The target was the Aphanomyces protein Aste57867_18108, or possibly one domain of it: MPPTAPTAAASKKTIEESFRGESTRRAYNTYQKQFEAFLQAHKGGIAPEAAGTEDCTDFFHDLYTRGKKARTIDLAKSALVALFNSKSIKPNPAQDAIARQYIVGLQKFNKKNNID

The starting binder was a nanobody, numbered here sequentially along its chain: QVQLVETGGGLVQTGGSLRLSCKASGRTSFVFAEGWFRQAPGKERDFVAKIFVFIPQITYADSVKGRFTISRDNASNMVYLLMNNLKPEDTAVYYCAAHLFAWHFNHEADEFDYWGQGTQVTVSS

The predicted pose of the binder on its target:
């Protein structure tokens, strides 16, 4: 998309949009690499192509136990969706209802227990 | 750092019913799944049922499917095992177990990090 008229505000907005896109790609790469490392360390070193929905939810729980918040784990889910799409894996294990339900369940659990 | 305490065991006749309870306390916010196992005299500990905290999924051993029901009350950190149509073969010590760490496990019994002390269930003929 061509940049808007050359004003500082328009140029800054275009740069910020480009940076957000690049930041998202870097975050996706980070979580994809972490998922591969998780599979190597804890799932017998299976390739991502062999991973199922359970492996995805176990990875999300690993992130949770390491202090990541539900919003961050949802980003990790998006990164895994992209990973499986890039390898043409169907059905996509990270898009399974169970994987989605984990994120929703965690959010509900945290809201209820934050009153404790 | 999670403590599990089972209650509700006892003596019951064949065909009867019993409800086991498991109270989890301590650092329970990281619990991923809870389950019941049982150990009959001279046998290895066998899987009975598993329920996930964040996902509406439940798994039963074939030998209890249709007779036993696992449920969870997240507000109280209680897990229940309702056992109907009990048989002498169900006689065992029943253990509550909790699974916290996704990377810890290579098979079902090893998936569980914390265990209760057990409660005896005896089903008389």
């Amino acid at each position: 998309m061509p940049p808007t008229a050359p004003t500082a505000a328009a140029s800054k907005k275009t740069i910020e949009e480009s940076f957000r896109g690049e930041s998202t790609r870097r975050a996706y790469n980070t979580y994809q690499k972490q998922f591969e490392a998780f599979l190597q360390a804890h799932k017998g070193g299976i390739a991502p192509e062999a991973a199922g929905t359970e492996d995805c939810t176990d990875f999300f729980h690993d992130l949770y136990t390491r202090g990541k918040k539900a919003r961050t784990i949802d980003l990790a889910k998006s990164a895994l969706v992209a990973l499986f799409n890039s390898k043409s894996i169907k059905p996509n294990p990270a898009q399974d209802a169970i994987a989605r339900q984990y994120i929703v369940g965690l959010q509900k659990f945290n809201k209820k227990n934050n009153i404790d | 750092q999670v403590q599990l305490v089972e209650t509700g065991g006892g003596l019951v006749q064949t065909g009867g019913s019993l409800r086991l309870s498991c109270k989890a306390s301590g650092r329970t916010s990281f619990v991923f799944a809870e389950g019941w196992f049982r150990q009959a005299p001279g046998k290895e500990r066998d899987f009975v049922a598993k329920i996930f905290v964040f996902i509406p999924q439940i798994t039963y051993a074939d030998s209890v499917k249709g007779r036993f029901t696992i449920s969870r009350d997240n507000a109280s950190n209680m897990v229940y095992l309702l056992m109907n149509n009990l048989k002498p073969e169900d006689t065992a010590v029943y253990y509550c177990a909790a699974h916290l760490f996704a990377w810890h496990f290579n098979h079902e019994a090893d998936e569980f990090d914390y265990w209760g002390q057990g409660t005896q269930v005896t089903v008389s003929s």

All structures and binding effects described here came from computation rather than measurement.

The first trial combined F to I at position 30, in the binder's CDR1, with F to R at position 101, in CDR3, and was classed as affinity-reducing in the prediction. Neither this variant nor the starting design had a reliable placement on the target, so contacts could not explain the difference. The starting design remained the reference, the best design so far.

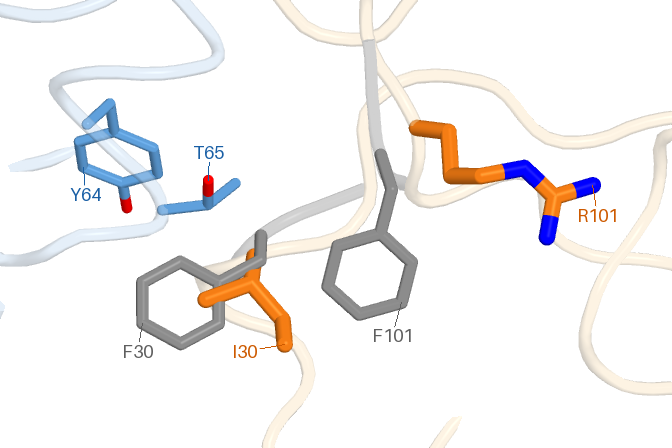
F to I at position 30 and F to R at position 101 near target Y64 and T65, with old side chains in gray, new ones in orange and target residues in blue. Throughout, dashed lines are the polar contacts of just the one model drawn; the text goes by what most predictions agree on, which may be fewer bonds.

Trial 2 changed S to F at position 29 in CDR1, and L to E at position 100 and F to S at position 105 in CDR3. Predicted affinity was lower than the reference's. The binder still found no convincing pose, leaving no structural explanation, and the mutations were dropped.

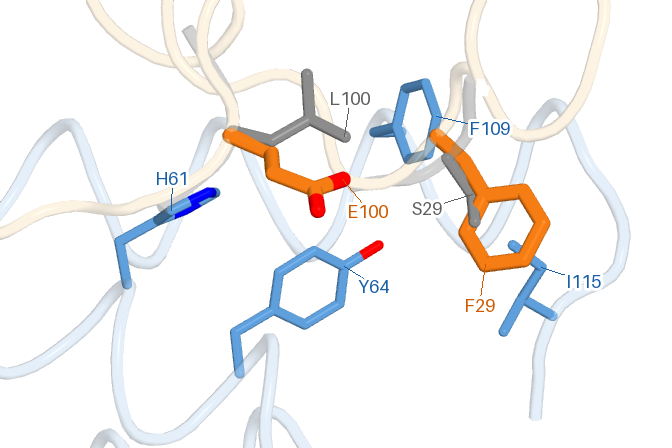
S to F at position 29 and L to E at position 100, with target H61, Y64, F109 and I115.

The variant in trial 3, with V to G at position 31 in CDR1 and W to F at position 103 in CDR3, was predicted to bind about as tightly as the reference. Where there had been no dependable pose, the binder's G31 now grazed target H61 and its F103 grazed target D58. Such faint contacts apparently added little, and the reference stood.

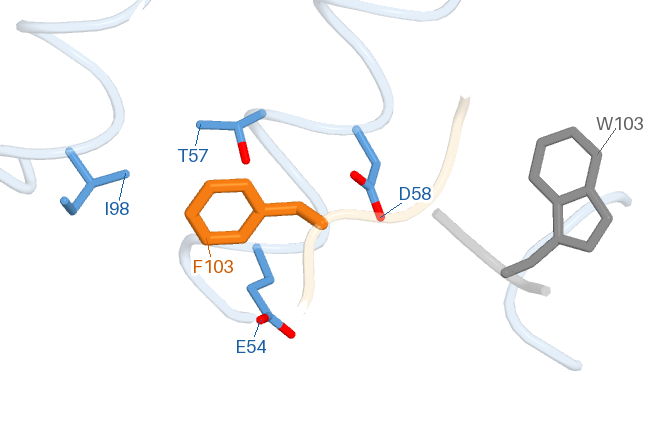
W to F at position 103, with the old binder laid onto the new pose beside target E54, T57, D58 and I98.

Carrying F to Y at position 32 in CDR1, the binder of trial 4 was improved in predicted binding. It now had a defined pose, in which Y32 hydrogen-bonded to the backbone and side chains of target T57 and D58 and packed against target D58, H61 and Y102. Tyrosine differs from phenylalanine only by a hydroxyl, which probably anchored the ring to this polar stretch of helix. This variant became the reference.

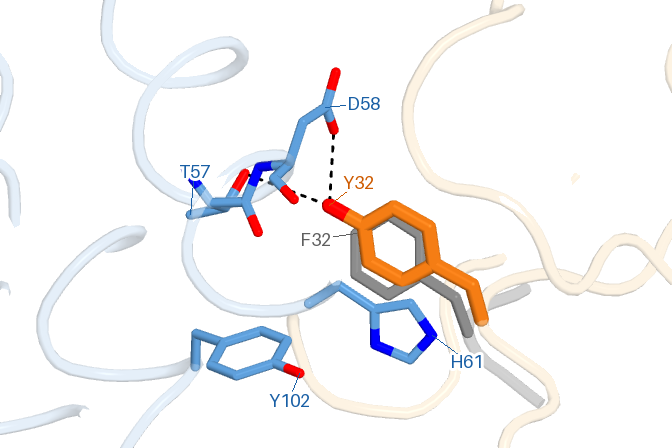
F to Y at position 32, with target T57, D58, H61 and Y102.

With V to H at position 31 in trial 5, modelled binding weakened. The valine had only brushed target H61, yet the histidine variant had no reliable pose. So light a contact did not explain the loss, and valine was kept.

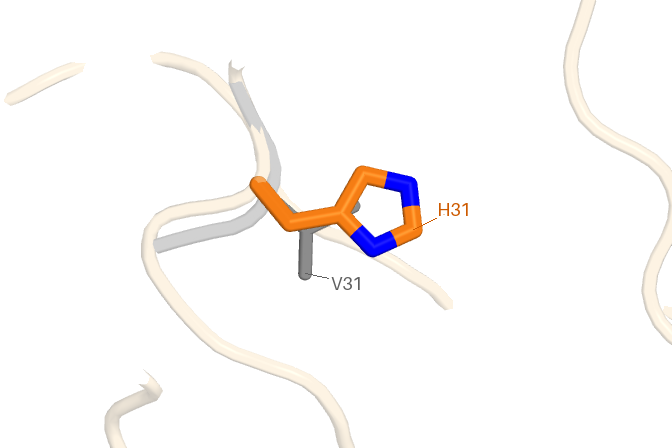
V to H at position 31, with no target residue close enough to be drawn.

In trial 6, F to W at position 30 sharply reduced predicted binding. The binder's F30 had packed against target Y64 and T65 while its backbone hydrogen-bonded to target H61. With tryptophan, the pose became uncertain. The site may have been fitted to phenylalanine's size and shape, so that aromatic character alone was not enough. F30 stayed.

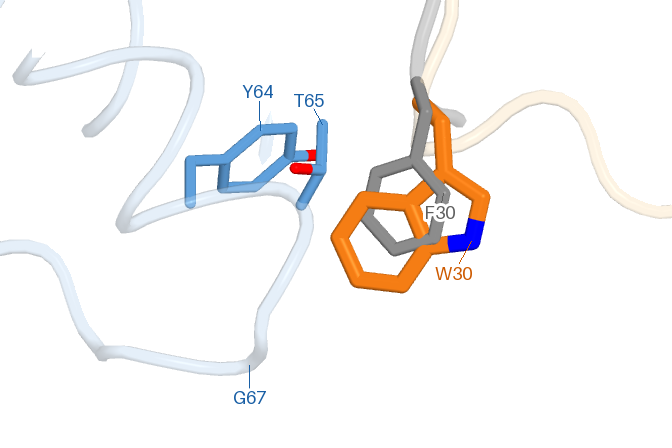
F to W at position 30, with target Y64, T65 and G67.

Trial 7 paired Q to L at position 57 in CDR2 with F to R at position 101, and the prediction classed it as affinity-enhancing. The binder's Q57 had packed against target I98, whereas L57 reached both I98 and E54. Nearby, binder I55 gained packing on target T57, and binder P56 on target I98. At position 101, phenylalanine had made no lasting contact and arginine just grazed target T65.

A nonpolar leucine plausibly suited the target's isoleucine better than glutamine had, although neither mutation was tested alone. Both entered the reference.

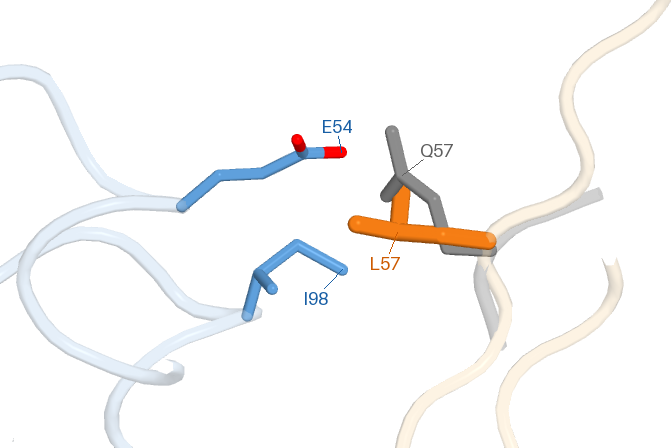
Q to L at position 57, with target E54 and I98.

For trial 8, with S to G at position 29 and F to Y at position 54 in CDR2, predicted affinity was far lower than the reference's. The binder's S29 had made a backbone hydrogen bond with target Y64 and packed on target F109, while glycine only skimmed this area. The binder's F54 had nestled among target H61, Y64, Y102, G105, L106 and F109, and tyrosine kept all but Y64. Binder I55, L57 and L100 also lost contacts.

Glycine may have loosened CDR1, or the hydroxyl may have sat poorly in a largely nonpolar patch. Both mutations were discarded.

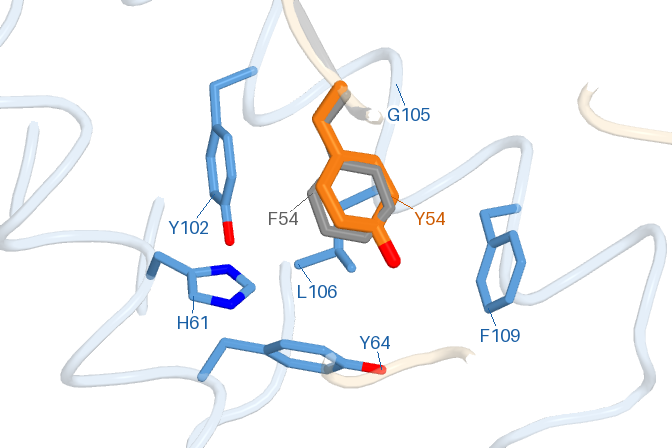
F to Y at position 54, with target H61, Y64, Y102, G105, L106 and F109.

The variant in trial 9, with Y to F at position 32, was predicted to bind much less tightly than the reference. The ring still packed on target H61 and Y102, but its hydrogen bonds to target T57 and D58 vanished, as did its packing on D58. Binder P56 and L57 also lost contact with target I98 and E54, respectively. This single mutation isolated the hydroxyl and suggested that it helped seat CDR2 as well. Y32 was retained.

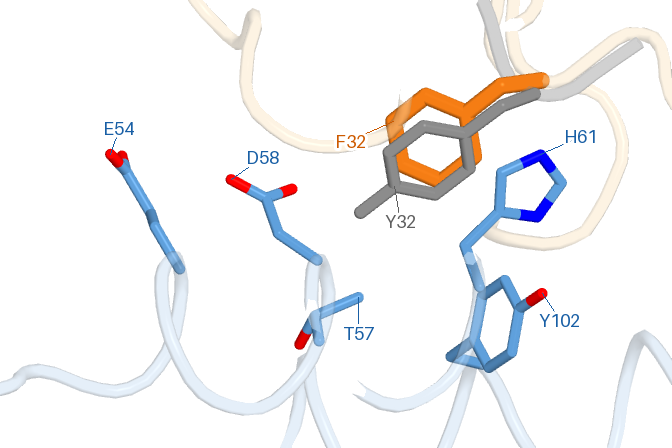
Y to F at position 32, with target E54, T57, D58, H61 and Y102.

Carrying S to T at position 29 and F to Q at position 54, the binder of trial 10 was severely impaired in modelled binding. No credible pose remained. Polar glutamine was probably a poor substitute for a ring among the target's aromatic and aliphatic side chains, though the branched threonine could also have disturbed the contacts with target Y64 and F109. Neither was kept.

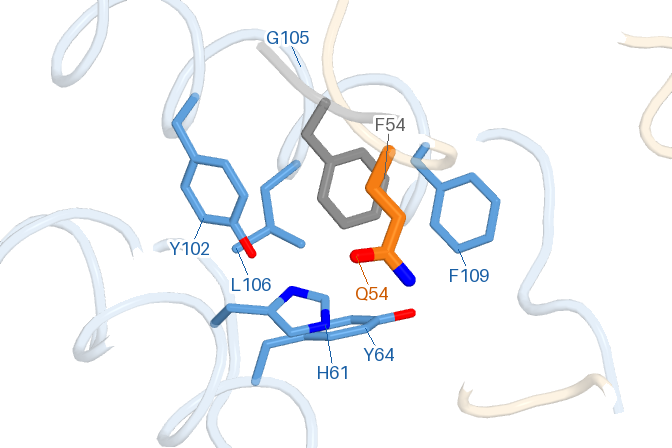
F to Q at position 54, with target H61, Y64, Y102, G105, L106 and F109.

With F to I at position 30 alone, in trial 11, predicted binding weakened greatly. The pose in which F30 had lain against target Y64 and T65 was no longer supported. Isoleucine is hydrophobic, but short and branched rather than flat. Together with the tryptophan result, this pointed to a need for phenylalanine's particular shape, and the reference was unchanged.

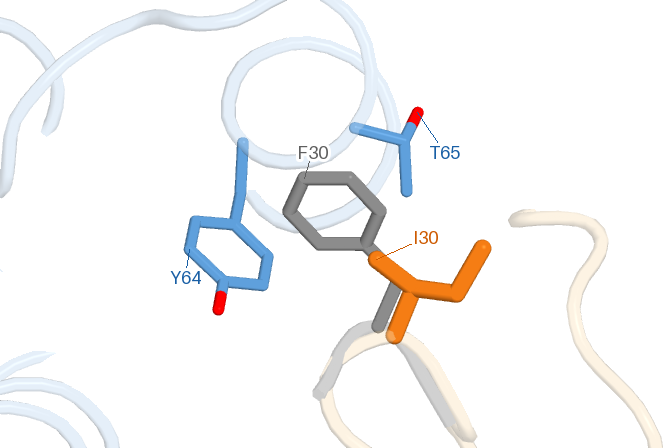
F to I at position 30, with target Y64 and T65.

In trial 12, the combination of F to R at position 30, F to I at position 54 and F to L at position 105 strongly reduced computed binding. The binder gave up the rings that had packed on target Y64 and T65, on the patch around target L106, and on target K43, and it had no trustworthy pose. The damage could not be assigned to any one mutation, and all were rejected.

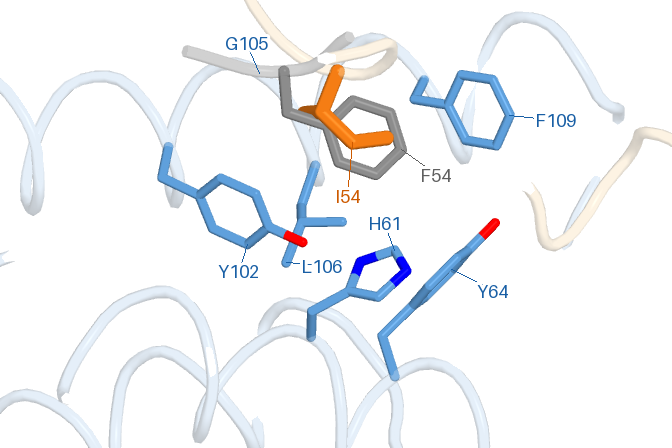
F to I at position 54, with target H61, Y64, Y102, G105, L106 and F109.

Trial 13 made three mutations in CDR3, L to K at position 100, W to F at position 103 and F to R at position 105, and was classed as affinity-enhancing in the model. Binder K100 kept leucine's backbone hydrogen bond to target H61. Binder F103 packed on target F38, H42, D58, H61 and D62 as tryptophan had, giving up a hydrogen bond to D62 and gaining one from its backbone to target K43. Binder position 105 switched from packing on K43 to packing on target E54 and forming salt bridges with E54 and D58.

The binder's R101 also gained a salt bridge to target D62 and a hydrogen bond to target T65, while Y32 lost its bond to the side chain of target T57 and its packing on target Y102. Positive charge meeting an acidic helix face was a likely source of the gain, though no mutation was isolated. All three joined the reference.

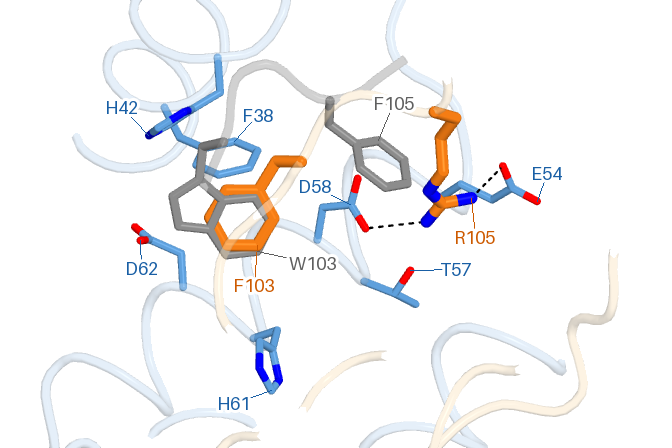
W to F at position 103 and F to R at position 105, with target F38, H42, E54, T57, D58, H61 and D62.

For trial 14, with Y to F at position 32 and I to T at position 58 in CDR2, predicted affinity fell far below the reference's. Binder position 58 had no steady contact in either form. F32 packed on target H61 and Y102 but lost the hydrogen bonds to target T57 and D58, and binder I55, L57 and R101 also lost contacts. The missing hydroxyl was the likelier cause, given trial 9. The pair was dropped.

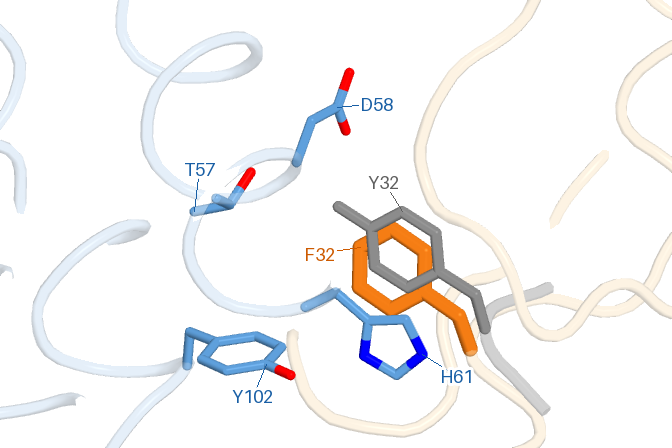
Y to F at position 32, with target T57, D58, H61 and Y102.

The variant in trial 15, with H to S at position 104 and E to P at position 108, both in CDR3, was expected to bind much less tightly than the reference. Neither original residue had consistently touched the target, and of the new ones only S104 brushed target H42 and K43. Although binder Y32 regained a bond to target T57, binder R101 lost its bonds to target D62 and T65, and F103 its bond to target K43. The mutations may have reshaped the loop that presented these residues, and they were not adopted.

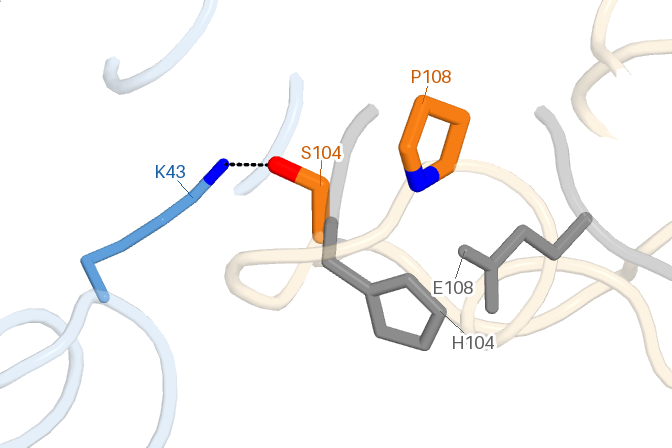
H to S at position 104 and E to P at position 108, with target K43.

Carrying Y to F at position 32 and F to Y at position 52 in CDR2, the binder of trial 16 was heavily impaired in predicted binding. Binder position 52 went from no stable contact to a glancing one with target E54, and binder A102 gained packing on target D58. These did not appear to offset the lost hydrogen bonds at position 32 or R101's lost contacts with target D62 and T65. The reference stood.

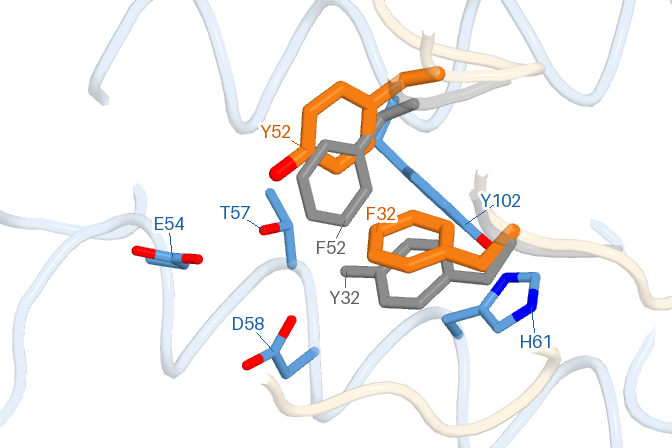
Y to F at position 32 and F to Y at position 52, with target E54, T57, D58, H61 and Y102.

With F to I at position 30 and Y to F at position 32, in trial 17, modelled binding weakened drastically. Binder I30 kept the backbone bond to target H61 and packing on T65 but missed Y64, and F32 packed without hydrogen bonding. The pose shifted: binder R27, S29 and N74 gained contacts with target T65, Y64 and F109, respectively, while binder F54, I55 and L57 each lost some packing. Each mutation had already been unfavorable alone, and both were discarded.

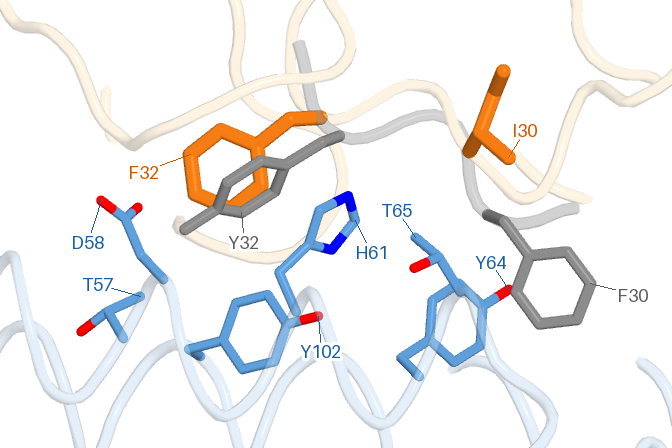
Y to F at position 32 and F to I at position 30, with target T57, D58, H61, Y64, T65 and Y102.

In trial 18, F to I at position 30, V to G at position 31 and F to Y at position 112 in CDR3 together greatly reduced predicted binding. Binder I30 only grazed target H61, and neither G31 nor Y112 made steady contact. Binder Y32 recovered contacts with target T57 and Y102, but CDR3 lost R101's bond to target T65, F103's packing on target H61 and R105's salt bridge to target E54. Removing F30 may have been enough to explain the result, and the variant was set aside.

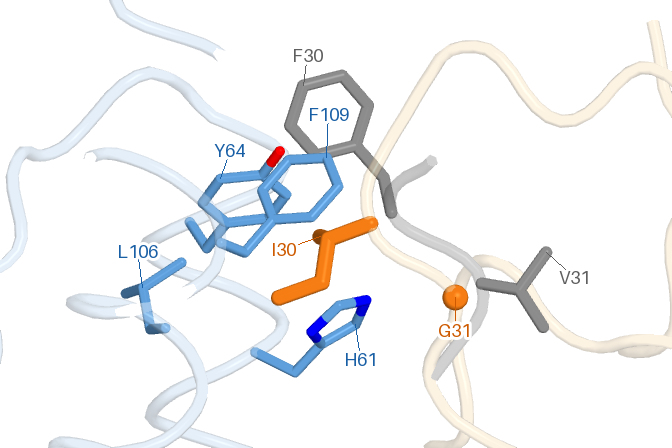
F to I at position 30 and V to G at position 31, with the old binder laid onto the new pose beside target H61, Y64, L106 and F109.

The best design overall was therefore the reference from trial 13, combining the mutations of trials 4, 7 and 13. It was predicted to bind far better than the start, with moderate confidence in its interface: QVQLVETGGGLVQTGGSLRLSCKASGRTSFVYAEGWFRQAPGKERDFVAKIFVFIPLITYADSVKGRFTISRDNASNMVYLLMNNLKPEDTAVYYCAAHKRAFHRNHEADEFDYWGQGTQVTVSS

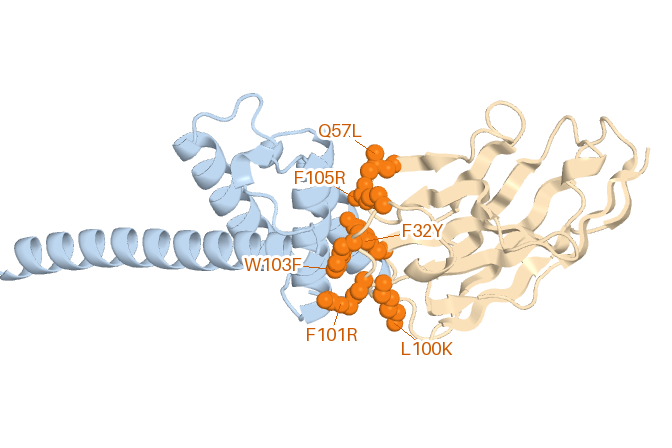
The whole final complex, with the target in pale blue, the binder in pale orange and side chains that differ from the start as orange spheres.

Against this target, the predictions most clearly favored tyrosine at binder position 32, hydrogen-bonding to target T57 and D58, and phenylalanine at position 30, against target Y64 and T65. With evidence only from combined mutations, they also favored phenylalanine at binder position 54, in the patch around target Y102, L106 and F109, and nonpolar side chains at positions 55 and 57 beside target I98. In CDR3, they favored an aromatic ring at position 103 against target F38 and H42, and arginines at positions 101 and 105 facing the target's acidic D62, E54 and D58, although R101 also lay near the like charge of target R66.

The changes to avoid, according to the predictions, were removing the hydroxyl at binder position 32, replacing F30 with a larger ring or a branched chain, and placing histidine at position 31. Replacing S29 and F54 together was also disfavored, as was altering H104 and E108 together, a pair that may have supported CDR3 without steadily touching the target.